Reading a Binder One Substitution at a Time: A Strand and a Helix on a UspA Domain

The target is a UspA domain-containing protein from Candidatus Bathyarchaeota archaeon, a member of the universal stress protein family. The binder is a 65-residue minibinder. Nothing here was measured: the structures are modelled, and each effect on binding is a prediction made by scoring the interfaces in those models.

Target sequence: MKEGMKILVAYDGSTHADNALGEAVELARRFNGSTEVVHCSWEESEASSRELLNKKKEVLEEAGVKYTLRDERTERPGPRLVTIADYEGFDLVVMGTRGLGAARSLILGSVSSHVIEKCELPVLVVK

Starting design: DRPPRVGLLFFRDEDGGERFTFVRADDDGVPVVEVRSRTGGRLTEATLPLEEALRELIEAQLAAQ

Computed backbone of the complex, before any changes:
């Protein structure tokens, strides 16, 4: 049996993404695993993206989990996240939701809907 | 009284079909999922910690590779 769970966290700085990161960290602790926190950006300042990710460094350090903070430059976050998840040895994708109630694609947002539709891994969507 | 919903877990079964289940917090705040099974035509429900359900899904995916 494989020990350790490698978790991909799609992070956009929203409250839902913060909640998703918290769940991923807790799972990583329980599985003796790791998290890779990926922020996809294109038009926003690189400094802004790095600042966003760096705010999570202290939280991850204090939680004592193995982690990587990754700034991914792409115009297409959904496809890029799927590629990362499917080809870089991840076991689970965790991301926030923007949806309300029923699991319709428009409520989930375009990135989460794409990941759910295309990714072969389990996807945990957190409110 | 029902605990607040934590989210949704989406996954693929062995036939490639998309499935999902609700993830809730139990009374201690631990994420749990409900698992449904059919035995002899009878539908039963059980609640598992999310951690346990994920172990089973990940192991099933490794075996299918």

In the starting model, the binder touches the target with two elements. Its first strand runs alongside a target strand, and the backbones of binder Val6, Leu8 and Phe10 hydrogen-bond with those of target Lys127, Val125 and Val123. Between them, binder Leu9 rests on target Leu124, while Phe10 also covers target Ile116 and Val125. At the strand's end, binder Arg12 forms a salt bridge with target Glu120 and hydrogen-bonds to the backbone of target Glu117 and Cys119. The second element is a helix. Its Leu50, Glu51, Leu54, Arg55 and Ile58 lie against a patch that includes target Met5, Leu27, Arg30, Phe31 and Leu92, and Gln61 hydrogen-bonds to the backbone of target Glu120.

Each mutant below is compared with the template, meaning the best design so far. A mutant that beats it becomes the new template.

What happens when Glu51, on the binder's helix, becomes tyrosine (E51Y)?

Prediction: the substitution is strongly damaging, and the template stays as it was. Glu51 lies against target Arg30 and Phe31. With Tyr51 the model finds no placement it can trust, so the new contacts are unknown. One inference is size: a bulky aromatic ring may be hard to fit here.

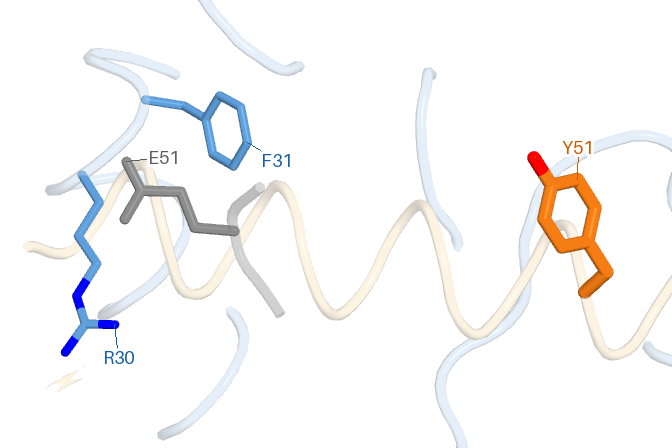
E51Y laid onto the earlier design's pose, near target Arg30 and Phe31, with the old side chain in gray, the new one in orange and target residues in blue. These views use one predicted model apiece and draw its polar contacts as dashes; a bond that most other predictions lack is treated as absent in the text.

Can Val6, at the start of the first strand, be swapped for serine (V6S)?

Prediction: V6S impairs binding, and the template is kept. Val6 packs against target Glu23 and pairs backbone to backbone with target Lys127. The mutant's pose is too uncertain to show what survives. Serine is smaller and more polar, so a likely cost is lost nonpolar packing.

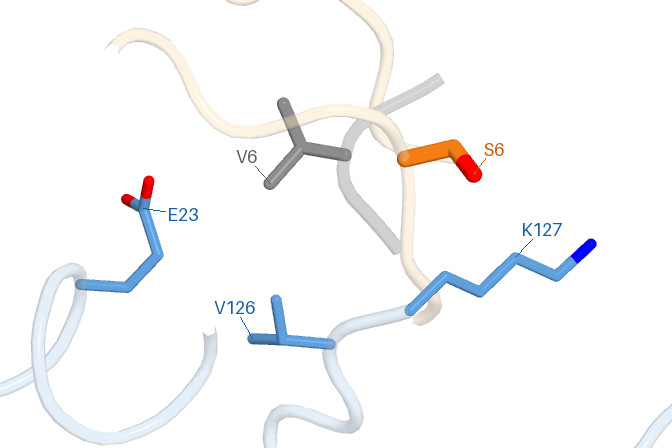
V6S on the first strand, with target Glu23, Val126 and Lys127.

Does the helix accept a slightly smaller residue at position 58 (I58V)?

Prediction: this mutant is damaging, so the template does not change. Ile58 sits on target Met5, and the mutant gives no dependable pose to compare. Isoleucine and valine are both nonpolar and differ by a single carbon, so the contacts offer no firm explanation.

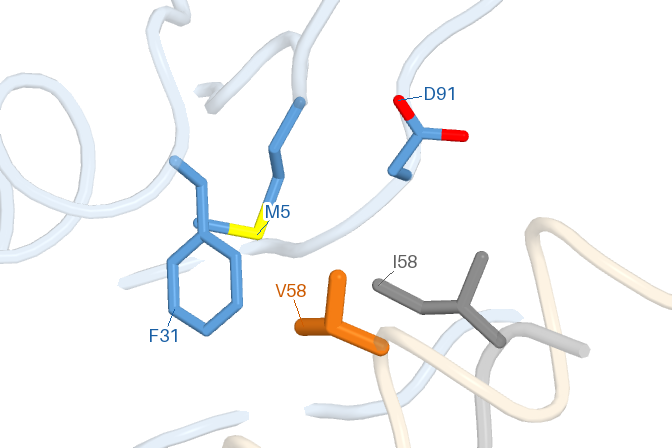
I58V on the helix, with target Met5, Phe31 and Asp91.

What if two helix residues at the edge of the contact change together, Leu57 to valine and Glu59 to glutamine (L57V + E59Q)?

Prediction: the pair is very harmful, and the template remains. Before the change, Leu57 only grazes target Pro122 and Glu59 only grazes target Met1. Afterwards the model commits to no clear arrangement. Such faint contacts do not explain so large a drop, and the two effects cannot be separated.

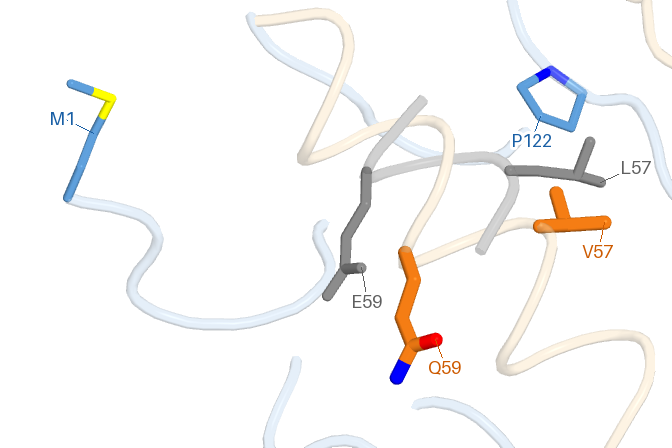
L57V and E59Q on the helix, with target Met1 and Pro122.

Near the end of the helix, what does arginine do in place of Leu62 (L62R)?

Prediction: L62R improves binding greatly and is carried forward into a new template. Leu62 had little more than a passing contact with target Lys2. Arg62 packs on target Met1, hydrogen-bonds to the backbone of target Glu3 and Gly4, and forms a salt bridge with target Asp91. Binder Arg55 also gains packing on Met1. The likely reason is charge: a positive side chain now meets a negative one.

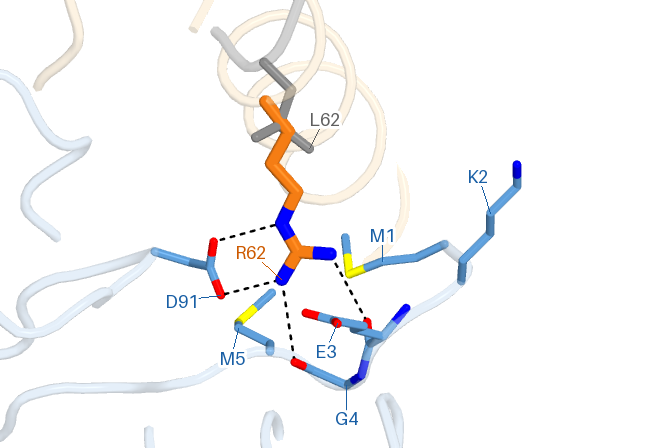
L62R near the end of the helix, with target Met1, Lys2, Glu3, Gly4, Met5 and Asp91.

Would leucine serve as well as phenylalanine at position 10 of the first strand (F10L)?

Prediction: no, this substitution is severely damaging, and the template holds. Phe10 packs on target Ile116 and Val125. Leu10 keeps Ile116 and the backbone pairing with target Val123 but loses the packing on Val125. Binder Arg12 also loses its hydrogen bond to the backbone of target Cys119, while binder Phe11 gains packing on target Pro122. Leucine's smaller, non-aromatic side chain probably fills the site less well.

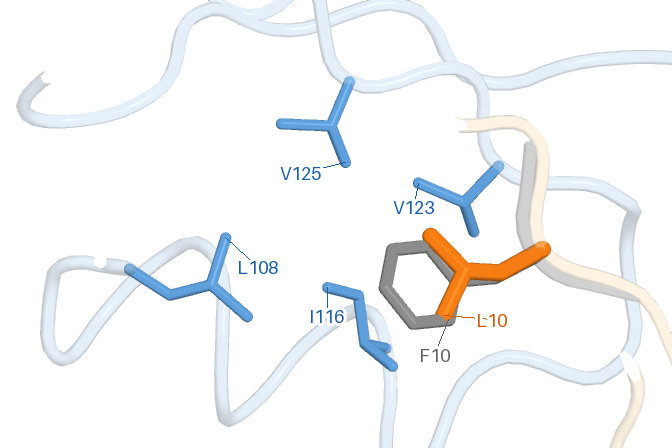
F10L on the first strand, with target Leu108, Ile116, Val123 and Val125.

What does replacing Arg2, in the loop before the first strand, with serine do (R2S)?

Prediction: R2S is tolerated, with binding about the same, and the template is left alone. Neither Arg2 nor Ser2 holds a steady contact with the target. The neutral result probably reflects that distance.

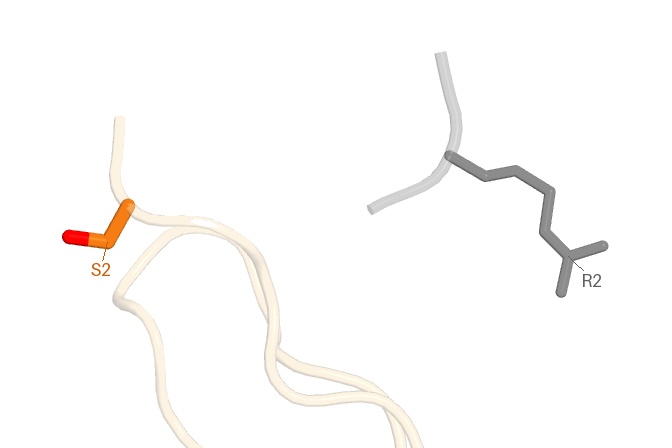
R2S in the binder's leading loop, the old binder laid onto the new pose, with no target residue close enough to be drawn.

What if four interface residues change at once, two on the strand and two on the helix (L9K + F10V + L54N + I58L)?

Prediction: the combination is extremely harmful, and the template stands. In the template, Leu9 packs on target Leu124, Phe10 on target Ile116 and Val125, Leu54 on target Leu27 and Leu92, and Ile58 on target Met1, Met5 and Asp91. The mutant yields no reliable pose. Putting charged lysine and polar asparagine where leucines met leucines is a plausible problem, but no single change can be blamed.

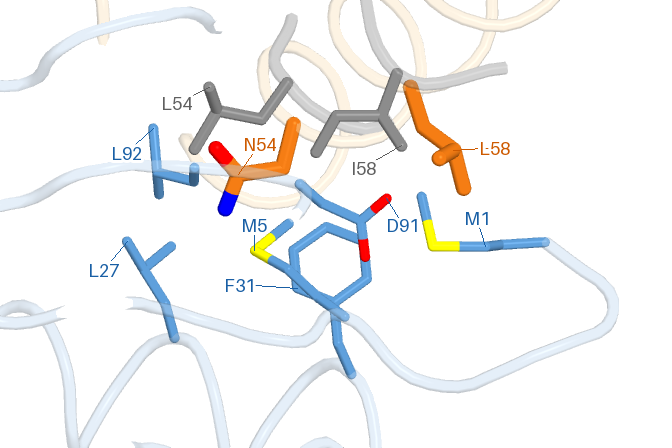
L54N and I58L laid onto the earlier design's pose, with target Met1, Met5, Leu27, Phe31, Asp91 and Leu92.

How does the template respond to four changes spread over the loop, second strand and helix (P3D + E18L + E51Q + Q61N)?

Prediction: the set is advantageous, and all four substitutions enter the new template. Asp3 forms a salt bridge with target Lys127, where Pro3 touched nothing steadily. Leu18 packs on target Ile116, where Glu18 had only brushed target Glu117. Gln51 keeps the packing on target Arg30 and Phe31 but gives up glutamate's salt bridge with Arg30. Asn61, like Gln61, makes only slight contact. Elsewhere, binder Arg12 trades its salt bridge with target Glu120 for a hydrogen bond to the backbone of Ile116. The new charge pair and nonpolar contact may help, though the gain belongs to the group.

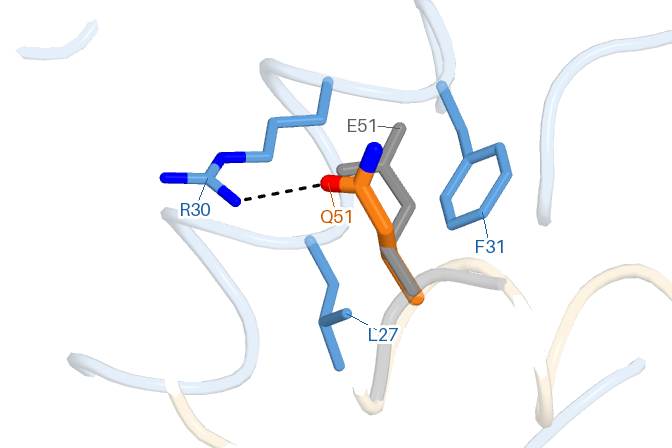
E51Q on the helix, with target Leu27, Arg30 and Phe31.

Can the newly added Asp3 and Leu18 both become tyrosine while Leu8 turns to aspartate and Arg55 to tryptophan (D3Y + L8D + L18Y + R55W)?

Prediction: this mutant impairs binding severely, and the template is retained. It puts at risk Asp3's salt bridge with target Lys127, Leu8's packing on target Leu106, Leu18's on Ile116, and Arg55's on Met1 and Phe31. The model gives no settled pose in return. A negative charge at position 8, facing a leucine, is one likely fault among four changes.

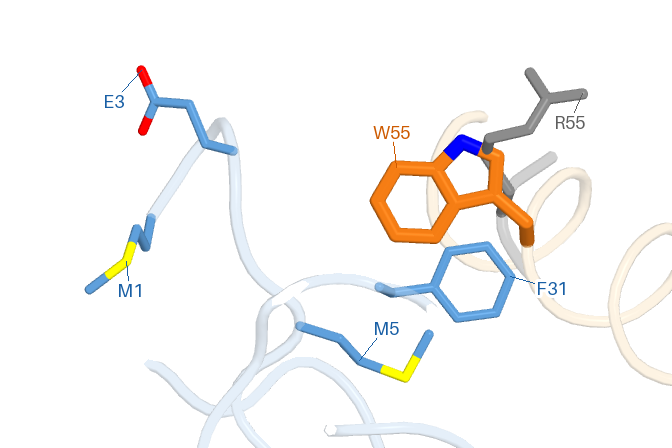
R55W on the helix, with target Met1, Glu3, Met5 and Phe31.

What if the bulk along the strands is rearranged, with alanine at 7 and 10, phenylalanine at 8 and aspartate at 23 (G7A + L8F + F10A + V23D)?

Prediction: the rearrangement is highly damaging, and the template goes on unchanged. Phe8 gains packing on target Leu108, Ile116 and Val125 but loses Leu106. Ala7 packs on target Val125 and Lys127. Ala10 keeps its backbone pairing with Val123 and loses all its side-chain packing, and Asp23 has no steady contact. The backbone bond to Lys127 passes from binder Val6 to Arg5, and Arg12 loses its bond to the Ile116 backbone. Alanine is probably too small to fill phenylalanine's place, though the other edits may contribute.

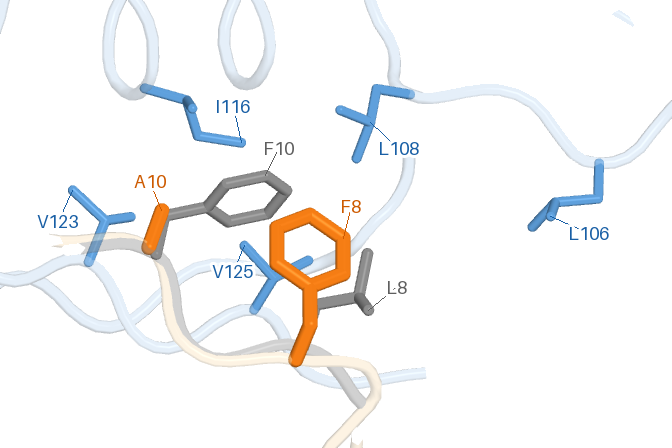
L8F and F10A on the first strand, with target Leu106, Leu108, Ile116, Val123 and Val125.

Can lysine at 58 stand in for the arginine at 62, with isoleucine at 9 and phenylalanine at 51 (L9I + Q51F + I58K + R62S)?

Prediction: the mutant is very harmful, and the template is not replaced. Lys58 does form a salt bridge with target Asp91. But Ser62 loses every steady contact Arg62 had, including the hydrogen bonds to the backbone of target Glu3 and Gly4. Ile9 still packs on target Leu124 and adds Pro122, and Phe51 stays on Arg30 and Phe31. Serine is short and uncharged, which probably matters, but the result is shared by all four.

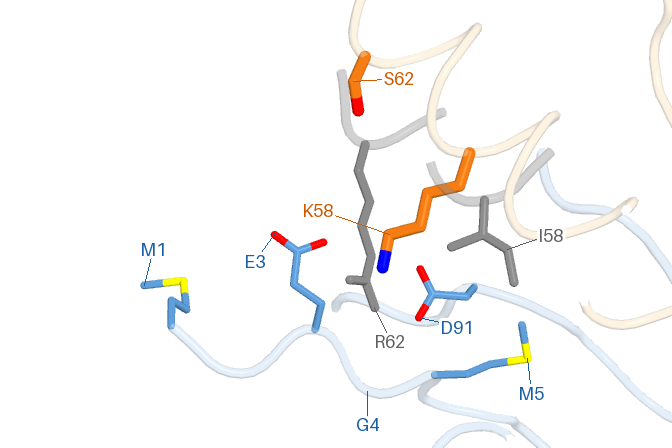
I58K and R62S on the helix, with target Met1, Glu3, Gly4, Met5 and Asp91.

What if alanine replaces Gly7 on the first strand while valine returns at position 58 (G7A + I58V)?

Prediction: the pair is helpful, and both substitutions join the template. Ala7 now packs on target Val126, where Gly7 made only weak contact. Val58 keeps all of Ile58's packing on target Met1, Met5 and Asp91. Binder Gln51 adds packing on Leu27, and binder Glu52 gains a salt bridge with Arg30. Alanine's small nonpolar side chain may account for part of this. I58V alone was predicted to be damaging in the starting design, but the surroundings have changed since, and the pair does not show which substitution helps.

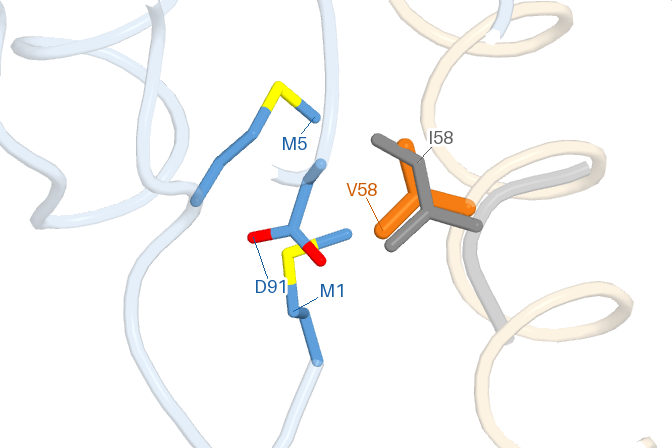
I58V on the helix, with target Met1, Met5 and Asp91.

How much freedom is there in the loop, second strand and helix when four residues change to fairly similar or polar ones (R5K + L18M + V23I + L50Q)?

Prediction: binding is badly impaired, and the template persists. Arg5 meets target Lys127 through its backbone, Leu18 packs on Ile116, Leu50 packs on Leu124, and Val23 only skims Leu124. The mutant's pose cannot be trusted. Of the four, L50Q makes the clearest chemical change, setting a polar group against a leucine, but its share is unknown.

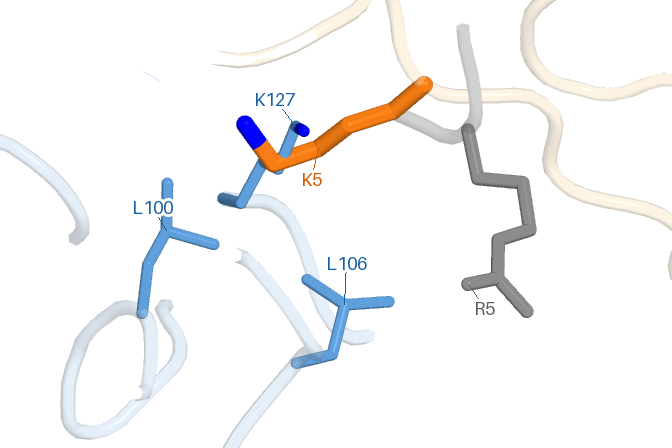
R5K laid onto the earlier design's pose, with target Leu100, Leu106 and Lys127.

What if three leucines change and Arg62 becomes asparagine (L9V + L50G + L54M + R62N)?

Prediction: the set is profoundly damaging, and the template survives. Leu9 and Leu50 both pack on target Leu124, Leu54 packs on Leu27 and Leu92, and Arg62 binds Asp91 and the backbone of Glu3 and Gly4. No dependable arrangement replaces them. Asparagine has no positive charge to offer Asp91, a likely loss, but the data do not isolate it.

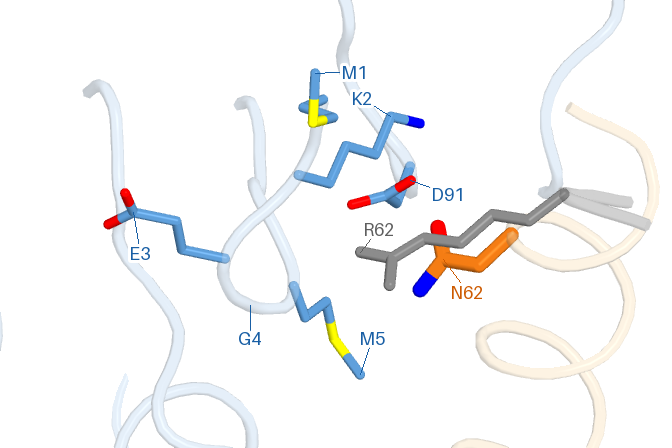
R62N near the end of the helix, with target Met1, Lys2, Glu3, Gly4, Met5 and Asp91.

Does an added positive charge on the third strand matter (T39R)?

Prediction: T39R is harmless, leaving binding about level and the template as it is. Neither Thr39 nor Arg39 has a steady contact with the target, so the charge probably has no close partner.

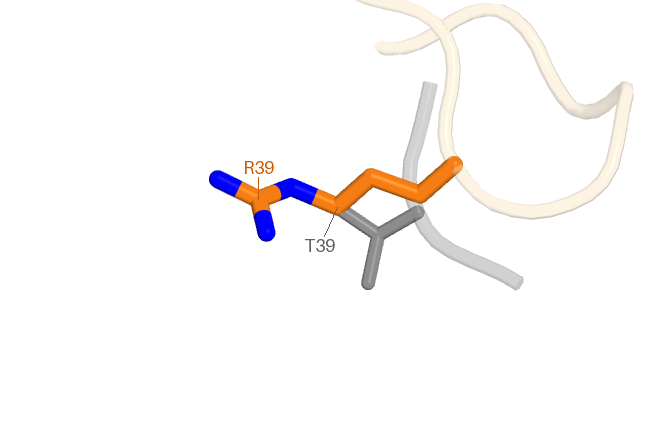
T39R on the third strand, with no target residue close enough to be drawn.

Can phenylalanine take over from Leu50 on the helix while the last residue becomes arginine (L50F + Q65R)?

Prediction: the pair is tolerated, with no real gain or loss, and the template is kept. Phe50 packs on target Leu124 as Leu50 did. Arg65 gains a salt bridge with Asp91 and a hydrogen bond to the backbone of Phe90. Binder Ala7, Leu54 and Arg62 also pick up packing, on Leu124, Met5 and Met1. The contacts do not explain why these additions bring no predicted benefit.

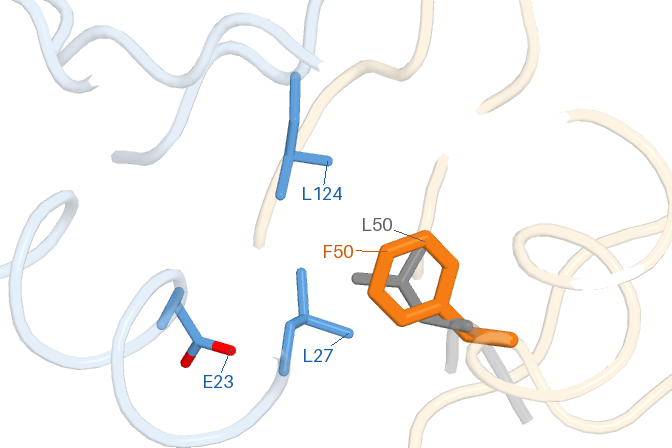
L50F on the helix, with target Glu23, Leu27 and Leu124.

What does the same arginine at 65 do beside a tyrosine at position 36 of the third strand (R36Y + Q65R)?

Prediction: again the mutant is harmless, about equal to the template, which does not change. Tyr36 has no steady contact, just like Arg36. This time Arg65 has none either, so its salt bridge in the previous mutant looks unreliable.

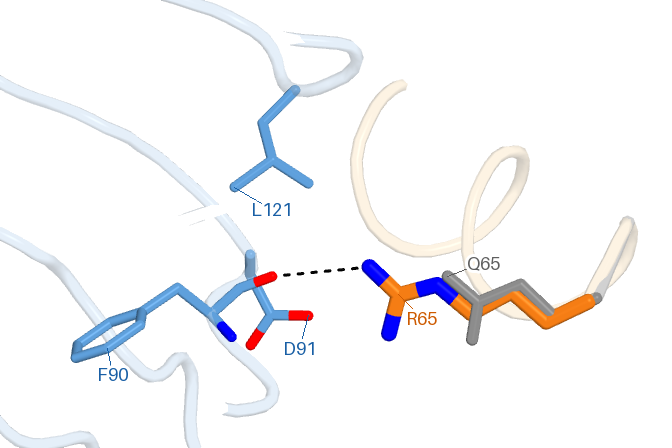
Q65R at the end of the binder, with target Phe90, Asp91 and Leu121.

Finally, what if Leu9, Leu50, Leu54 and Glu59 all change (L9M + L50Q + L54K + E59A)?

Prediction: the combination is drastically harmful, and the template is final. It disturbs Leu9 and Leu50 on target Leu124, Leu54 on Leu27 and Leu92, and Glu59's hydrogen bond to the backbone of Met1. The model reaches no firm pose. Lysine's charge suits a leucine-lined site poorly, which may be part of the cause.

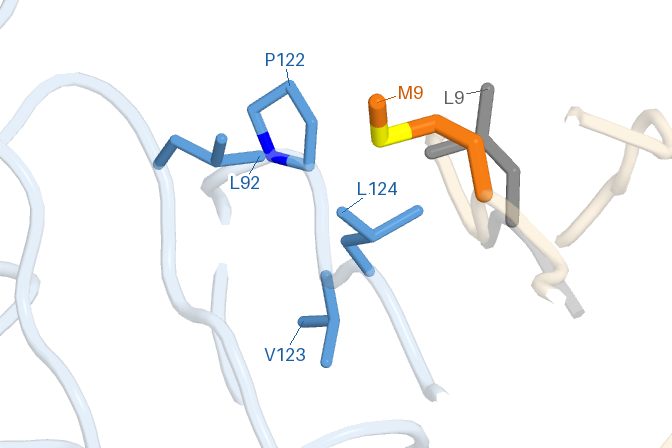
L9M on the first strand, with target Leu92, Pro122, Val123 and Leu124.

The best design therefore carries P3D, G7A, E18L, E51Q, I58V, Q61N and L62R, and it is predicted to bind far better than the starting design.

Final design: DRDPRVALLFFRDEDGGLRFTFVRADDDGVPVVEVRSRTGGRLTEATLPLQEALRELVEANRAAQ

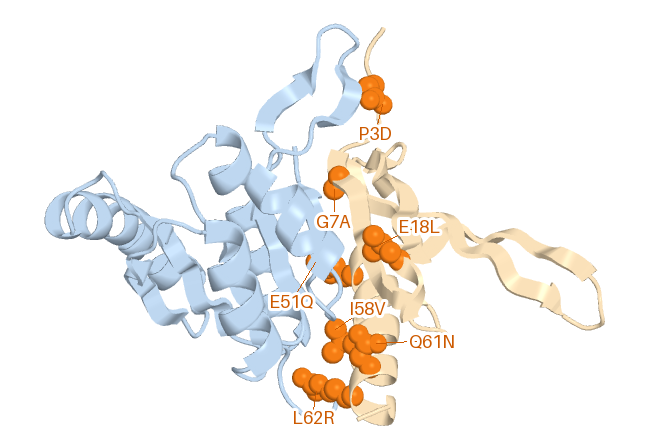
The whole final complex, with the target in pale blue, the binder in pale orange and the side chains that differ from the start as orange spheres.

What does this target want from a binder? The predictions favor a strand that pairs with target residues 123 to 127 and presents nonpolar side chains. Phenylalanine at 10 has the clearest support, since leucine alone is predicted to be much worse there. Valine at 6 is favored over serine. Leucine at 8 and 9 remains the best choice tried, although every alternative there came within a group. Leucine at 18 and alanine at 7 arrived in helpful groups, but G7A also appeared in a harmful one, so its own effect is open.

On the helix, the predictions favor leucine at 54, facing target Leu27 and Leu92. Position 50 appears to accept leucine or phenylalanine against Leu124, while the groups containing glutamine or glycine fared badly. At 51, glutamine sits in the best design, and tyrosine alone is strongly disfavored. Valine at 58 depends on context: it is unfavorable in the starting design but part of a helpful pair later.

The strongest single gain is arginine at 62, whose positive charge meets target Asp91 while its side chain also reaches the backbone of Glu3 and Gly4. Both groups that removed it were predicted to be much worse. An aspartate at 3, facing target Lys127, is a reasonable but unisolated addition.

What the predictions advise against is shrinking Phe10, giving up Arg62, or placing polar or charged side chains against the target's leucines. Positions 2 and 39, which have no steady contact, appear free to vary, and changes there are unlikely to bring much.